Reshaping a nanobody against a SnoaL-like protein

The target is a SnoaL-like domain-containing protein from Actinomycetes: MTAEASAATRAAVLEHVAAFNAHDTDRLLAGLHEDVVWATGSDLFRGTAQLRDAVFDVGLWEMRPSLAVRTLLVEGGAAAGTFREVFVVGDERREVDIAVFVTVHDAVIRTVTVFREGSADVEPPRDPGGGG

The starting binder is a nanobody of 122 residues: QVQLQESGGGLVQAGGSLRLSCAAAGRTSSIVAMGWFRQAPGKEREFVGTMYLTSGKTYYADSVKGRFIISRDNAKNTVYLQMNSLKPEDTAVYYCAAAEYGWGVKSNYDYWGQGTQVTVSS

Modelled complex:
């Protein structure tokens, strides 16, 4: 357990939040390893190229989302936190809580697992194709 | 509450085309994305494609990219799935889904239709 590893992990997470709040896809992806594993609900994305095409460049910024850190616990290369996400659809302002688990190596984010308030998935992320 | 109803399914020969429709009713102004899924007998439901209604941008599963096209009407209450160059492997029940409280690619869809059968004969 090192204080330097925890400080680097905290900095990487906070930079990710700052890049998200700036709505800056290039800045946001620069903090991720090119082979990052990103799970959100039942979606699993591998690599920054797939994240760009499937998640960040599909009109997300038109909803003007922002994240506020509520809690952030860090130990070594691991972080867990809760955030308040605010966004707008048409004229409606919306807020949801999210929980995020992150691993960091060499100051670069390697894995991200996201759970969003209102998701039906209460198990580890998997493909949405399970019908009953 | 949002209700989704698919239509346009049927029997078609391999190489043919079909256009599916998904009509949304209820509080439709809150929908941020609409997507298509399919489930063949004995298989898990799989993602086909989605449209983000805020931008009109689309994302497709690799297995249908270049053959299937998602579009919408100007009122954003109906989305379509144009299926071209159909193969027997495309045989499935096709489901429309809508996301209200966030965005999703393959997940975070809050509302689902009842499905429409597409059968592609060889």
């Amino acid at each position: 357990m090192t204080a330097e590893a925890s400080a680097a992990t905290r900095a990487a997470v906070l930079e990710h939040v700052a890049a998200f709040n700036a709505h800056d896809t290039d800045r946001l992806l620069a903090g991720l390893h090119e082979d990052v594993v990103w799970a959100t609900g039942s979606d699993l994305f591998r690599g920054t190229a797939q994240l760009r095409d499937a998640v960040f460049d599909v009109g997300l910024w038109e909803m003007r989302p922002s994240l506020a850190v509520r809690t952030l616990l860090v130990e070594g290369g691991a972080a867990a936190g809760t955030f308040r996400e605010v966004f707008v659809v048409g004229d409606e302002r919306r807020e949801v809580d999210i929980a995020v688990f992150v691993t960091v190596h060499d100051a670069v984010i390697r894995t991200v697992t996201v759970f969003r308030e209102g998701s039906a998935d209460v198990e580890p992320p998997r493909d949405p194709g399970g019908g009953g | 509450q949002v209700q989704l109803q698919e239509s346009g399914g049927g029997l078609v020969q391999a190489g043919g085309s079909l256009r599916l429709s998904c009509a949304a009713a209820g509080r439709t102004s809150s929908i941020v994305a609409m997507g298509w899924f399919r489930q063949a007998p004995g298989k898990e439901r799989e993602f086909v494609g989605t449209m983000y209604l805020t931008s009109g941008k689309t994302y497709y599963a690799d297995s249908v990219k270049g053959r299937f096209i998602i579009s919408r009407d100007n009122a954003k209450n109906t989305v379509y799935l144009q299926m071209n160059s159909l193969k027997p492997e495309d045989t499935a029940v096709y489901y429309c889904a809508a996301a209200e409280y966030g965005w999703g690619v393959k997940s975070n869809y809050d509302y689902w239709g009842q499905g429409t059968q597409v059968t592609v004969s060889s």

The site combines nonpolar target residues, including Phe45, Val58, Leu60, Met63 and Phe87, with charged ones such as Asp43, Asp53, Glu92 and Arg116. Numbering runs sequentially along each chain, without an antibody scheme. Every structure and binding effect here is computed rather than measured. Each trial mutates the working design, the best nanobody so far.

Would Ser30Lys/Tyr59Gly/Trp103Tyr bind better or worse than the start? Ser30 grazes target Glu92, Tyr59 in CDR2 rests on target Asp53 and Ala54, and Trp103 in CDR3 covers target Val55, Leo60 and Met63. The prediction is far worse, with no reliable pose. Shrinking or removing aromatic side chains may cost too much packing.

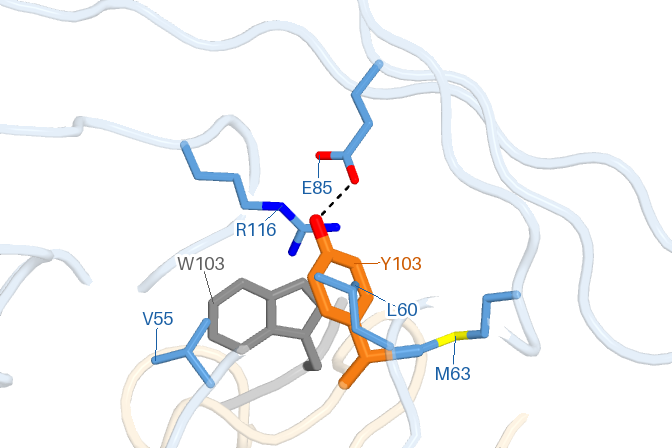
Trp103Tyr near target Val55, Leu60 and Met63, with the old side chain gray, the new one orange and target residues blue. Only one of the repeated predictions is pictured each time, with dashes for its possible hydrogen bonds; a bond that most other predictions lack is treated as absent in the text.

How does Tyr59Glu/Glu100Asp change binding, given Tyr59's place on target Asp53 and Glu100's faint contact with target Arg94? It sharply erodes predicted binding and leaves the pose uncertain. An acid at 59 may be repelled by that aspartate.

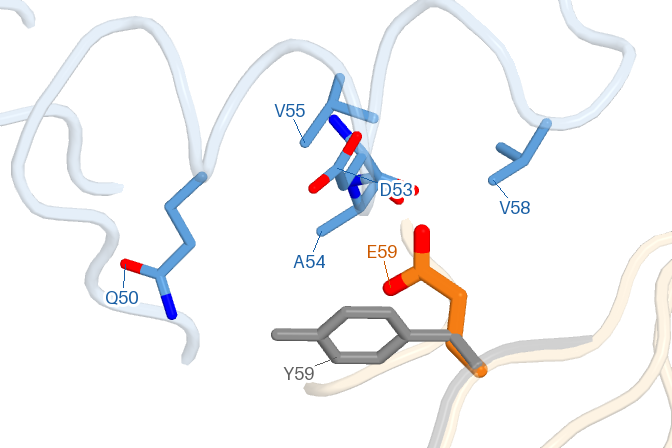
Tyr59Glu overlaid on the earlier pose, near target Asp53 and Ala54.

Val32 in CDR1 touches target Met63 and Val89, while Ser107 in CDR3 hydrogen-bonds to target Thr40, Ser42 and Asp43. What is expected of Val32Tyr/Ser107Asp? Probably unchanged binding, so the start stays. Tyr32 keeps the same partners, Asp107 bonds instead to the backbone of target Gly41, and binder Tyr52 gains a bond to that of target Ala54. Gains and losses may cancel.

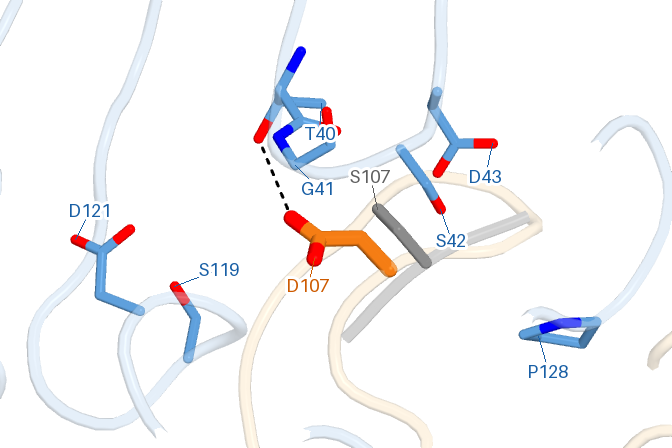
Ser107Asp beside target Thr40, Gly41, Ser42 and Asp43.

Is the binder improved by Arg27Ile/Lys57Glu, where Arg27 in CDR1 brushes target Glu92 and Lys57 in CDR2 lies against target Val58? It appears not; predicted binding worsens and no clear pose emerges. Losing positive charge plausibly suits this acid-rich site poorly.

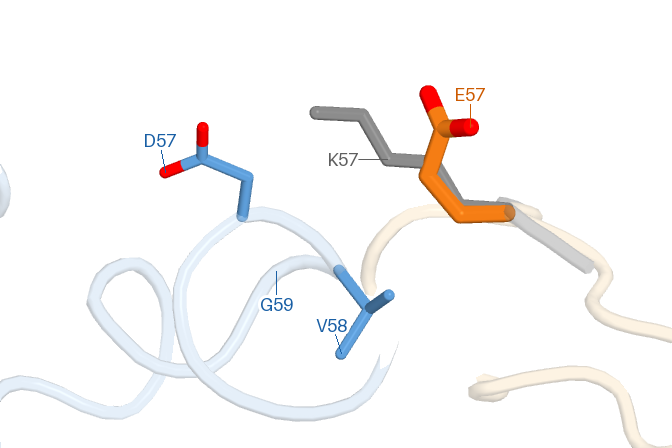
Lys57Glu overlaid on the earlier pose, near target Asp57 and Val58.

In CDR3, Tyr101 skims target Phe87 and Arg116, Val105 meets target Phe45 and Ala54, and Ser107 bonds to target Asp43. With Tyr101His/Val105Ile/Ser107Thr, which way would modelled binding move? Downward, most likely. The pose is unresolved, so contacts cannot explain the decline.

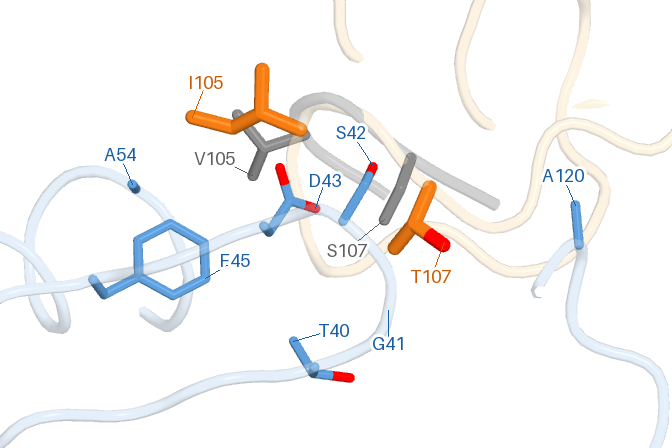
Val105Ile/Ser107Thr near target Asp43, Phe45 and Ala54.

Would Arg27Leu/Asn108Asp bind better or worse? Arg27 just reaches target Glu92, and Asn108 lightly touches target Thr40 and Ser119. Much worse is the prediction, again without a dependable pose. A more negative binder may once more be the problem.

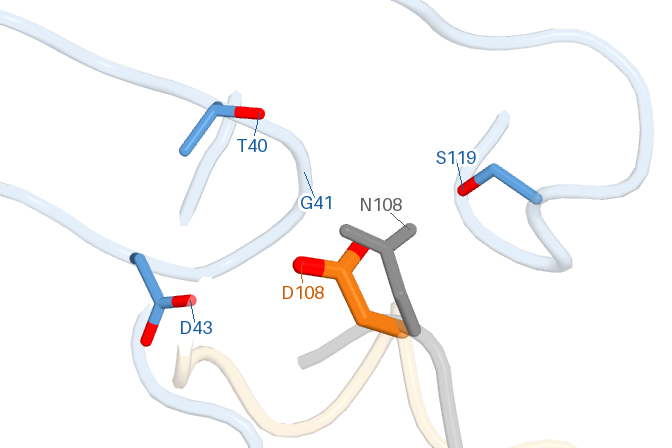
Asn108Asp overlaid on the earlier pose, near target Thr40, Asp43 and Ser119.

Thr54 sits against target Met63, Tyr59 against target Ala54, and Val105 against target Phe45. What does Thr54Ile/Tyr59Lys/Val105Asn do? It greatly weakens computed binding, and the nanobody cannot be placed with confidence. Polar replacements at 59 and 105 may fit their nonpolar partners badly.

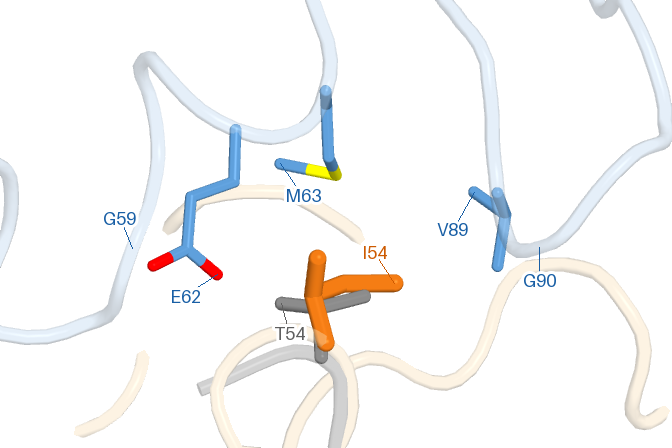
Thr54Ile near target Gly59, Glu62 and Met63.

What is the expected outcome of Tyr52Trp/Trp103Phe, with Tyr52 lying on target Val58 and Trp103 on target Val55, Leu60 and Met63? Probably improved binding, and this becomes the working design. Trp52 stays on target Val58, while Phe103 leaves target Met63 and adds target Trp38, Thr40 and Phe56. The smaller ring may settle in better, though either mutation could be responsible.

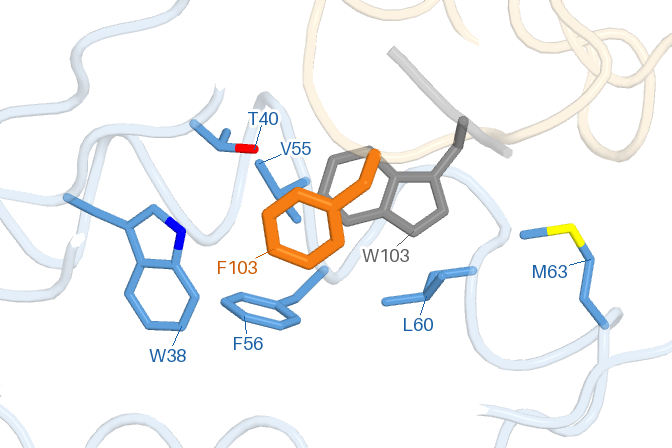
Trp103Phe among target Trp38, Val55, Phe56 and Leu60.

Glu100 bonds through its backbone to target Arg94, and Gly102 scarcely meets target Leu60 and Met63. Does Glu100Thr/Gly102Pro improve predicted binding? It appears so, and both are kept. Thr100 retains the backbone bond, and Pro102 nestles against target Leu60, Met63 and Phe87. Proline may fill a gap and stiffen CDR3, outweighing lost contacts with target Phe56 and Ser119.

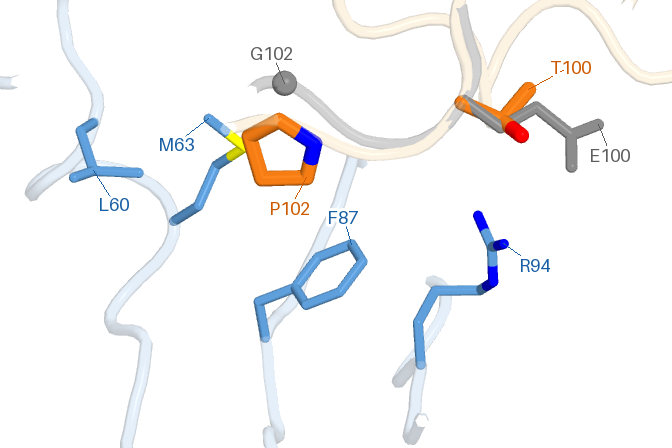
Glu100Thr/Gly102Pro with target Leu60, Met63, Phe87 and Arg94.

If the working design acquires Trp52Leu/Thr54Phe, replacing residues that rest on target Val58 and Met63, where does modelled binding go? Steeply downward, most likely. The pose shifts: Leu52 only grazes target Glu62, Phe54 lands on target Val89 and Gly90, and binder Arg27 loses the salt bridge it now makes with target Glu92. Redistributing bulk in CDR2 may unseat the nanobody.

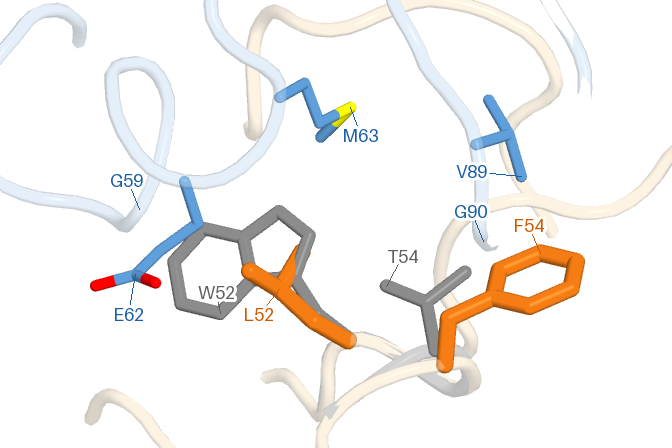
Trp52Leu/Thr54Phe near target Glu62, Met63 and Val89, with the old binder overlaid on the new pose.

Tyr101 now hydrogen-bonds to target Glu85, and Val105 contacts target Phe45 and Ala54. Would Tyr101Phe/Val105Lys bind better or worse? Far worse, by prediction, with no trustworthy pose. Phenylalanine lacks the bonding hydroxyl and lysine brings charge to a nonpolar spot; either could hurt.

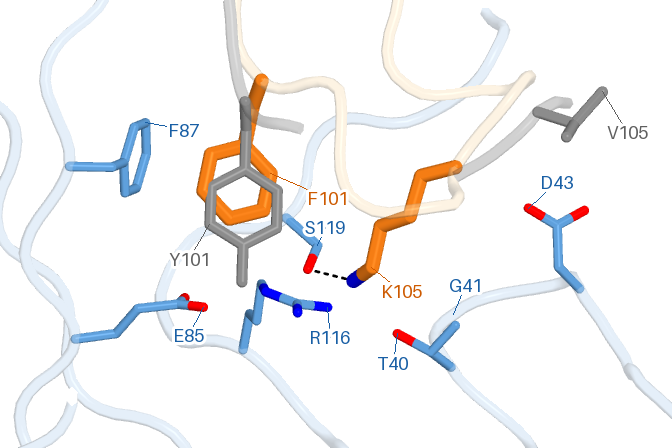
Tyr101Phe/Val105Lys near target Asp43, Glu85 and Phe87.

How does Trp52Ser/Ser55Gly/Asn108Thr change binding? Trp52 covers target Val58, Ser55 bonds to that residue's backbone, and Asn108 bonds to target Arg116 and Asp121. Predicted binding erodes severely. Ser52 picks up a bond to the target Val58 backbone, but Gly55 and Thr108 keep little contact, which may explain the loss.

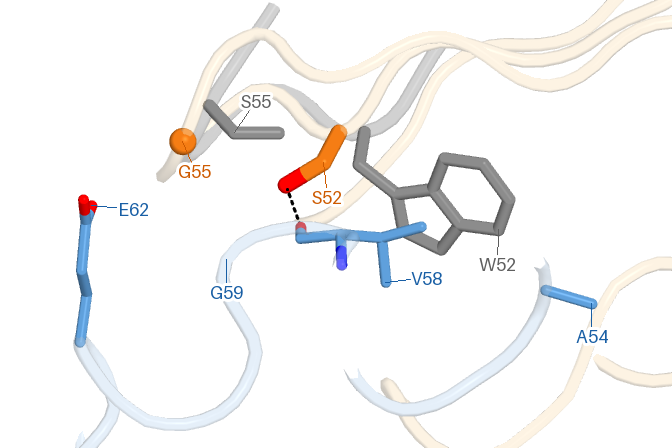
Trp52Ser/Ser55Gly near target Ala54, Val58 and Gly59.

Thr54 and Pro102 both touch target Met63, and Phe103 now meets target Phe20, Leu60 and Glu85. What is expected of Thr54Leu/Pro102Gly/Phe103Trp? Probably diminished binding. Leu54 keeps its partner and Trp103 lies on target Leu60 and Arg116, but Gly102 makes no lasting contact and binder Asn108 loses its bonds. The reversions may loosen CDR3.

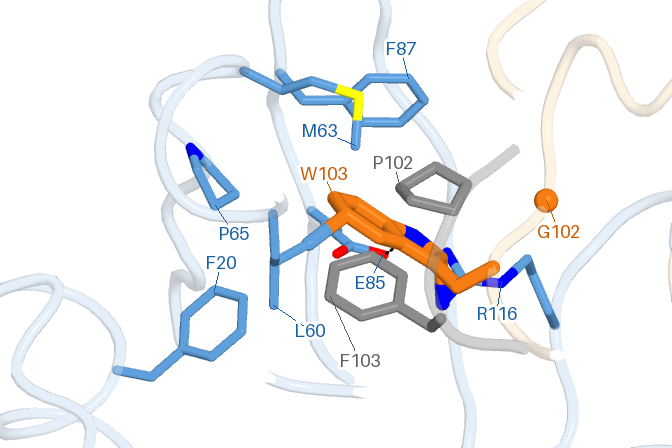
Pro102Gly/Phe103Trp near target Phe20, Leu60, Met63 and Arg116.

Is the binder improved by Arg27Phe/Tyr59Lys/Asn108Phe? Arg27 pairs with target Glu92, Tyr59 leans on target Ala54, and Asn108 bonds to target Arg116 and Asp121. It appears not; computed binding is much worse and the pose doubtful. Phenylalanine can replace neither a salt bridge nor a side-chain hydrogen bond, a likely cost.

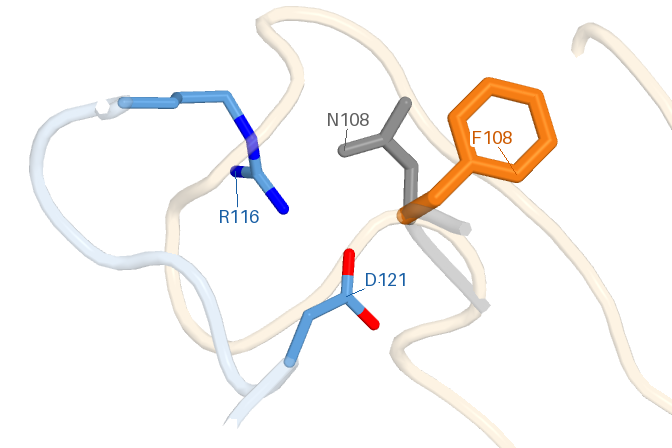
Asn108Phe overlaid on the earlier pose, beside target Arg116 and Asp121.

Thr54 touches target Met63, Gly104 skirts target Asp43 and Phe45, and Ser107 bonds to that aspartate. Which way would Thr54Ser/Gly104Leu/Ser107Thr move predicted binding? Far downward, most likely. Ser54 loses its packing, Leu104 meets target Thr40, and Thr107 holds target Asp43 by its side chain but no longer its backbone. Added bulk may displace this stretch of CDR3.

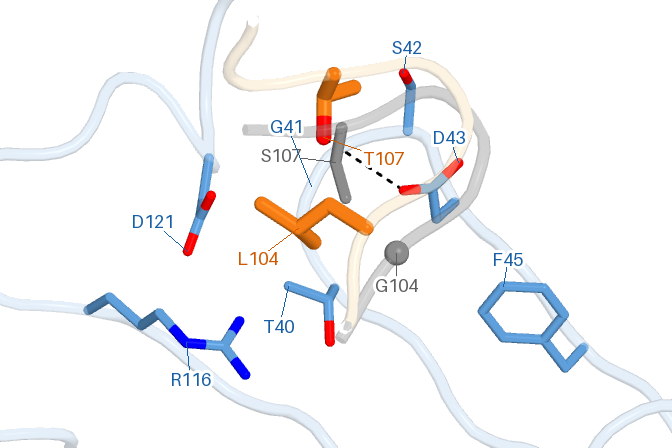
Gly104Leu/Ser107Thr near target Thr40, Ser42 and Asp43.

Would Ala33Ser/Thr54Leu/Ser55Val bind better or worse? Ala33 has no stable partner, Thr54 rests on target Met63, and Ser55 bonds to the target Val58 backbone. The prediction is better, and all three carry forward. Ser33 stays off the interface, Leu54 lies along target Gly59 and Glu62, and Val55 presses on target Val58. Nonpolar packing may more than repay the lost hydrogen bond.

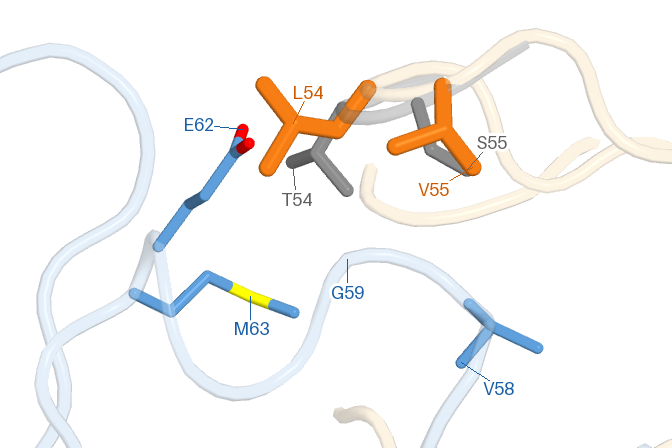
Thr54Leu/Ser55Val beside target Val58, Gly59 and Glu62.

Pro102 fits against target Leu60, Met63 and Phe87, while Ser107 bonds to target Thr40, Ser42 and Asp43. How does Pro102Phe/Ser107Arg change binding? It strongly erodes it in the model. Phe102 adds target Phe20 and Pro65, and Arg107 forms a salt bridge with target Asp121, but serine's bonds vanish and binder Phe103 leaves target Leu60 and Glu85. The larger residues seem to disturb more than they add.

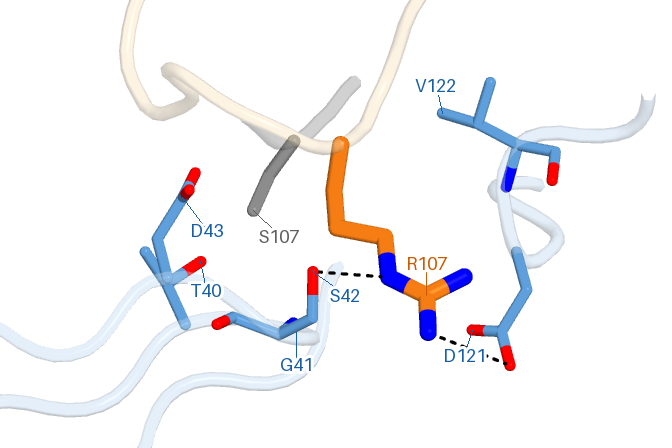
Ser107Arg near target Ser42, Asp43 and Asp121.

The best design overall, predicted to bind far better than the start, carries Ala33Ser/Tyr52Trp/Thr54Leu/Ser55Val/Glu100Thr/Gly102Pro/Trp103Phe: QVQLQESGGGLVQAGGSLRLSCAAAGRTSSIVSMGWFRQAPGKEREFVGTMWLLVGKTYYADSVKGRFIISRDNAKNTVYLQMNSLKPEDTAVYYCAAATYPFGVKSNYDYWGQGTQVTVSS

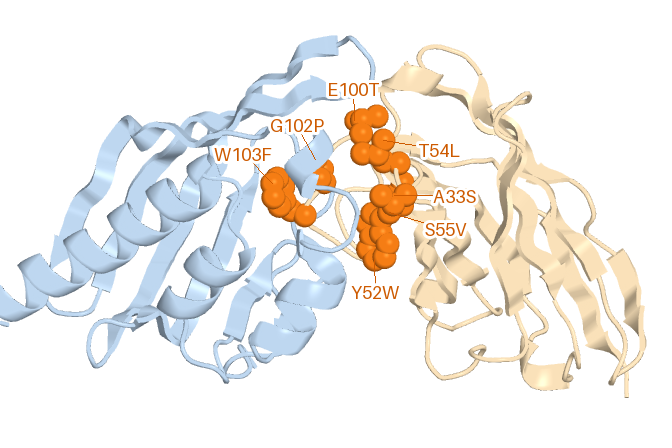
The final complex, with the target pale blue, the binder pale orange and side chains that differ from the start as orange spheres.

The predictions favor a closely fitted CDR3, although the mutations come in groups and individual roles are inferred. Pro102 and Phe103 supply compact rings around target Leu60, Tyr101 offers a hydroxyl to target Glu85, and nonpolar Val105 covers target Phe45. The binder backbone from 105 to 107 bonds to target Asp43, supported by small polar side chains at 107 and 108. In CDR2, the favored Trp52, Leu54 and Val55 lay hydrophobic surface around target Val58 and Gly59, while binder Arg27 and Lys57 supply positive charge for target Glu92 and Asp53. The predictions disfavor combinations that remove those charges, shrink Trp52, replace Tyr59, make position 105 polar or add much bulk at 102, 104 or 107.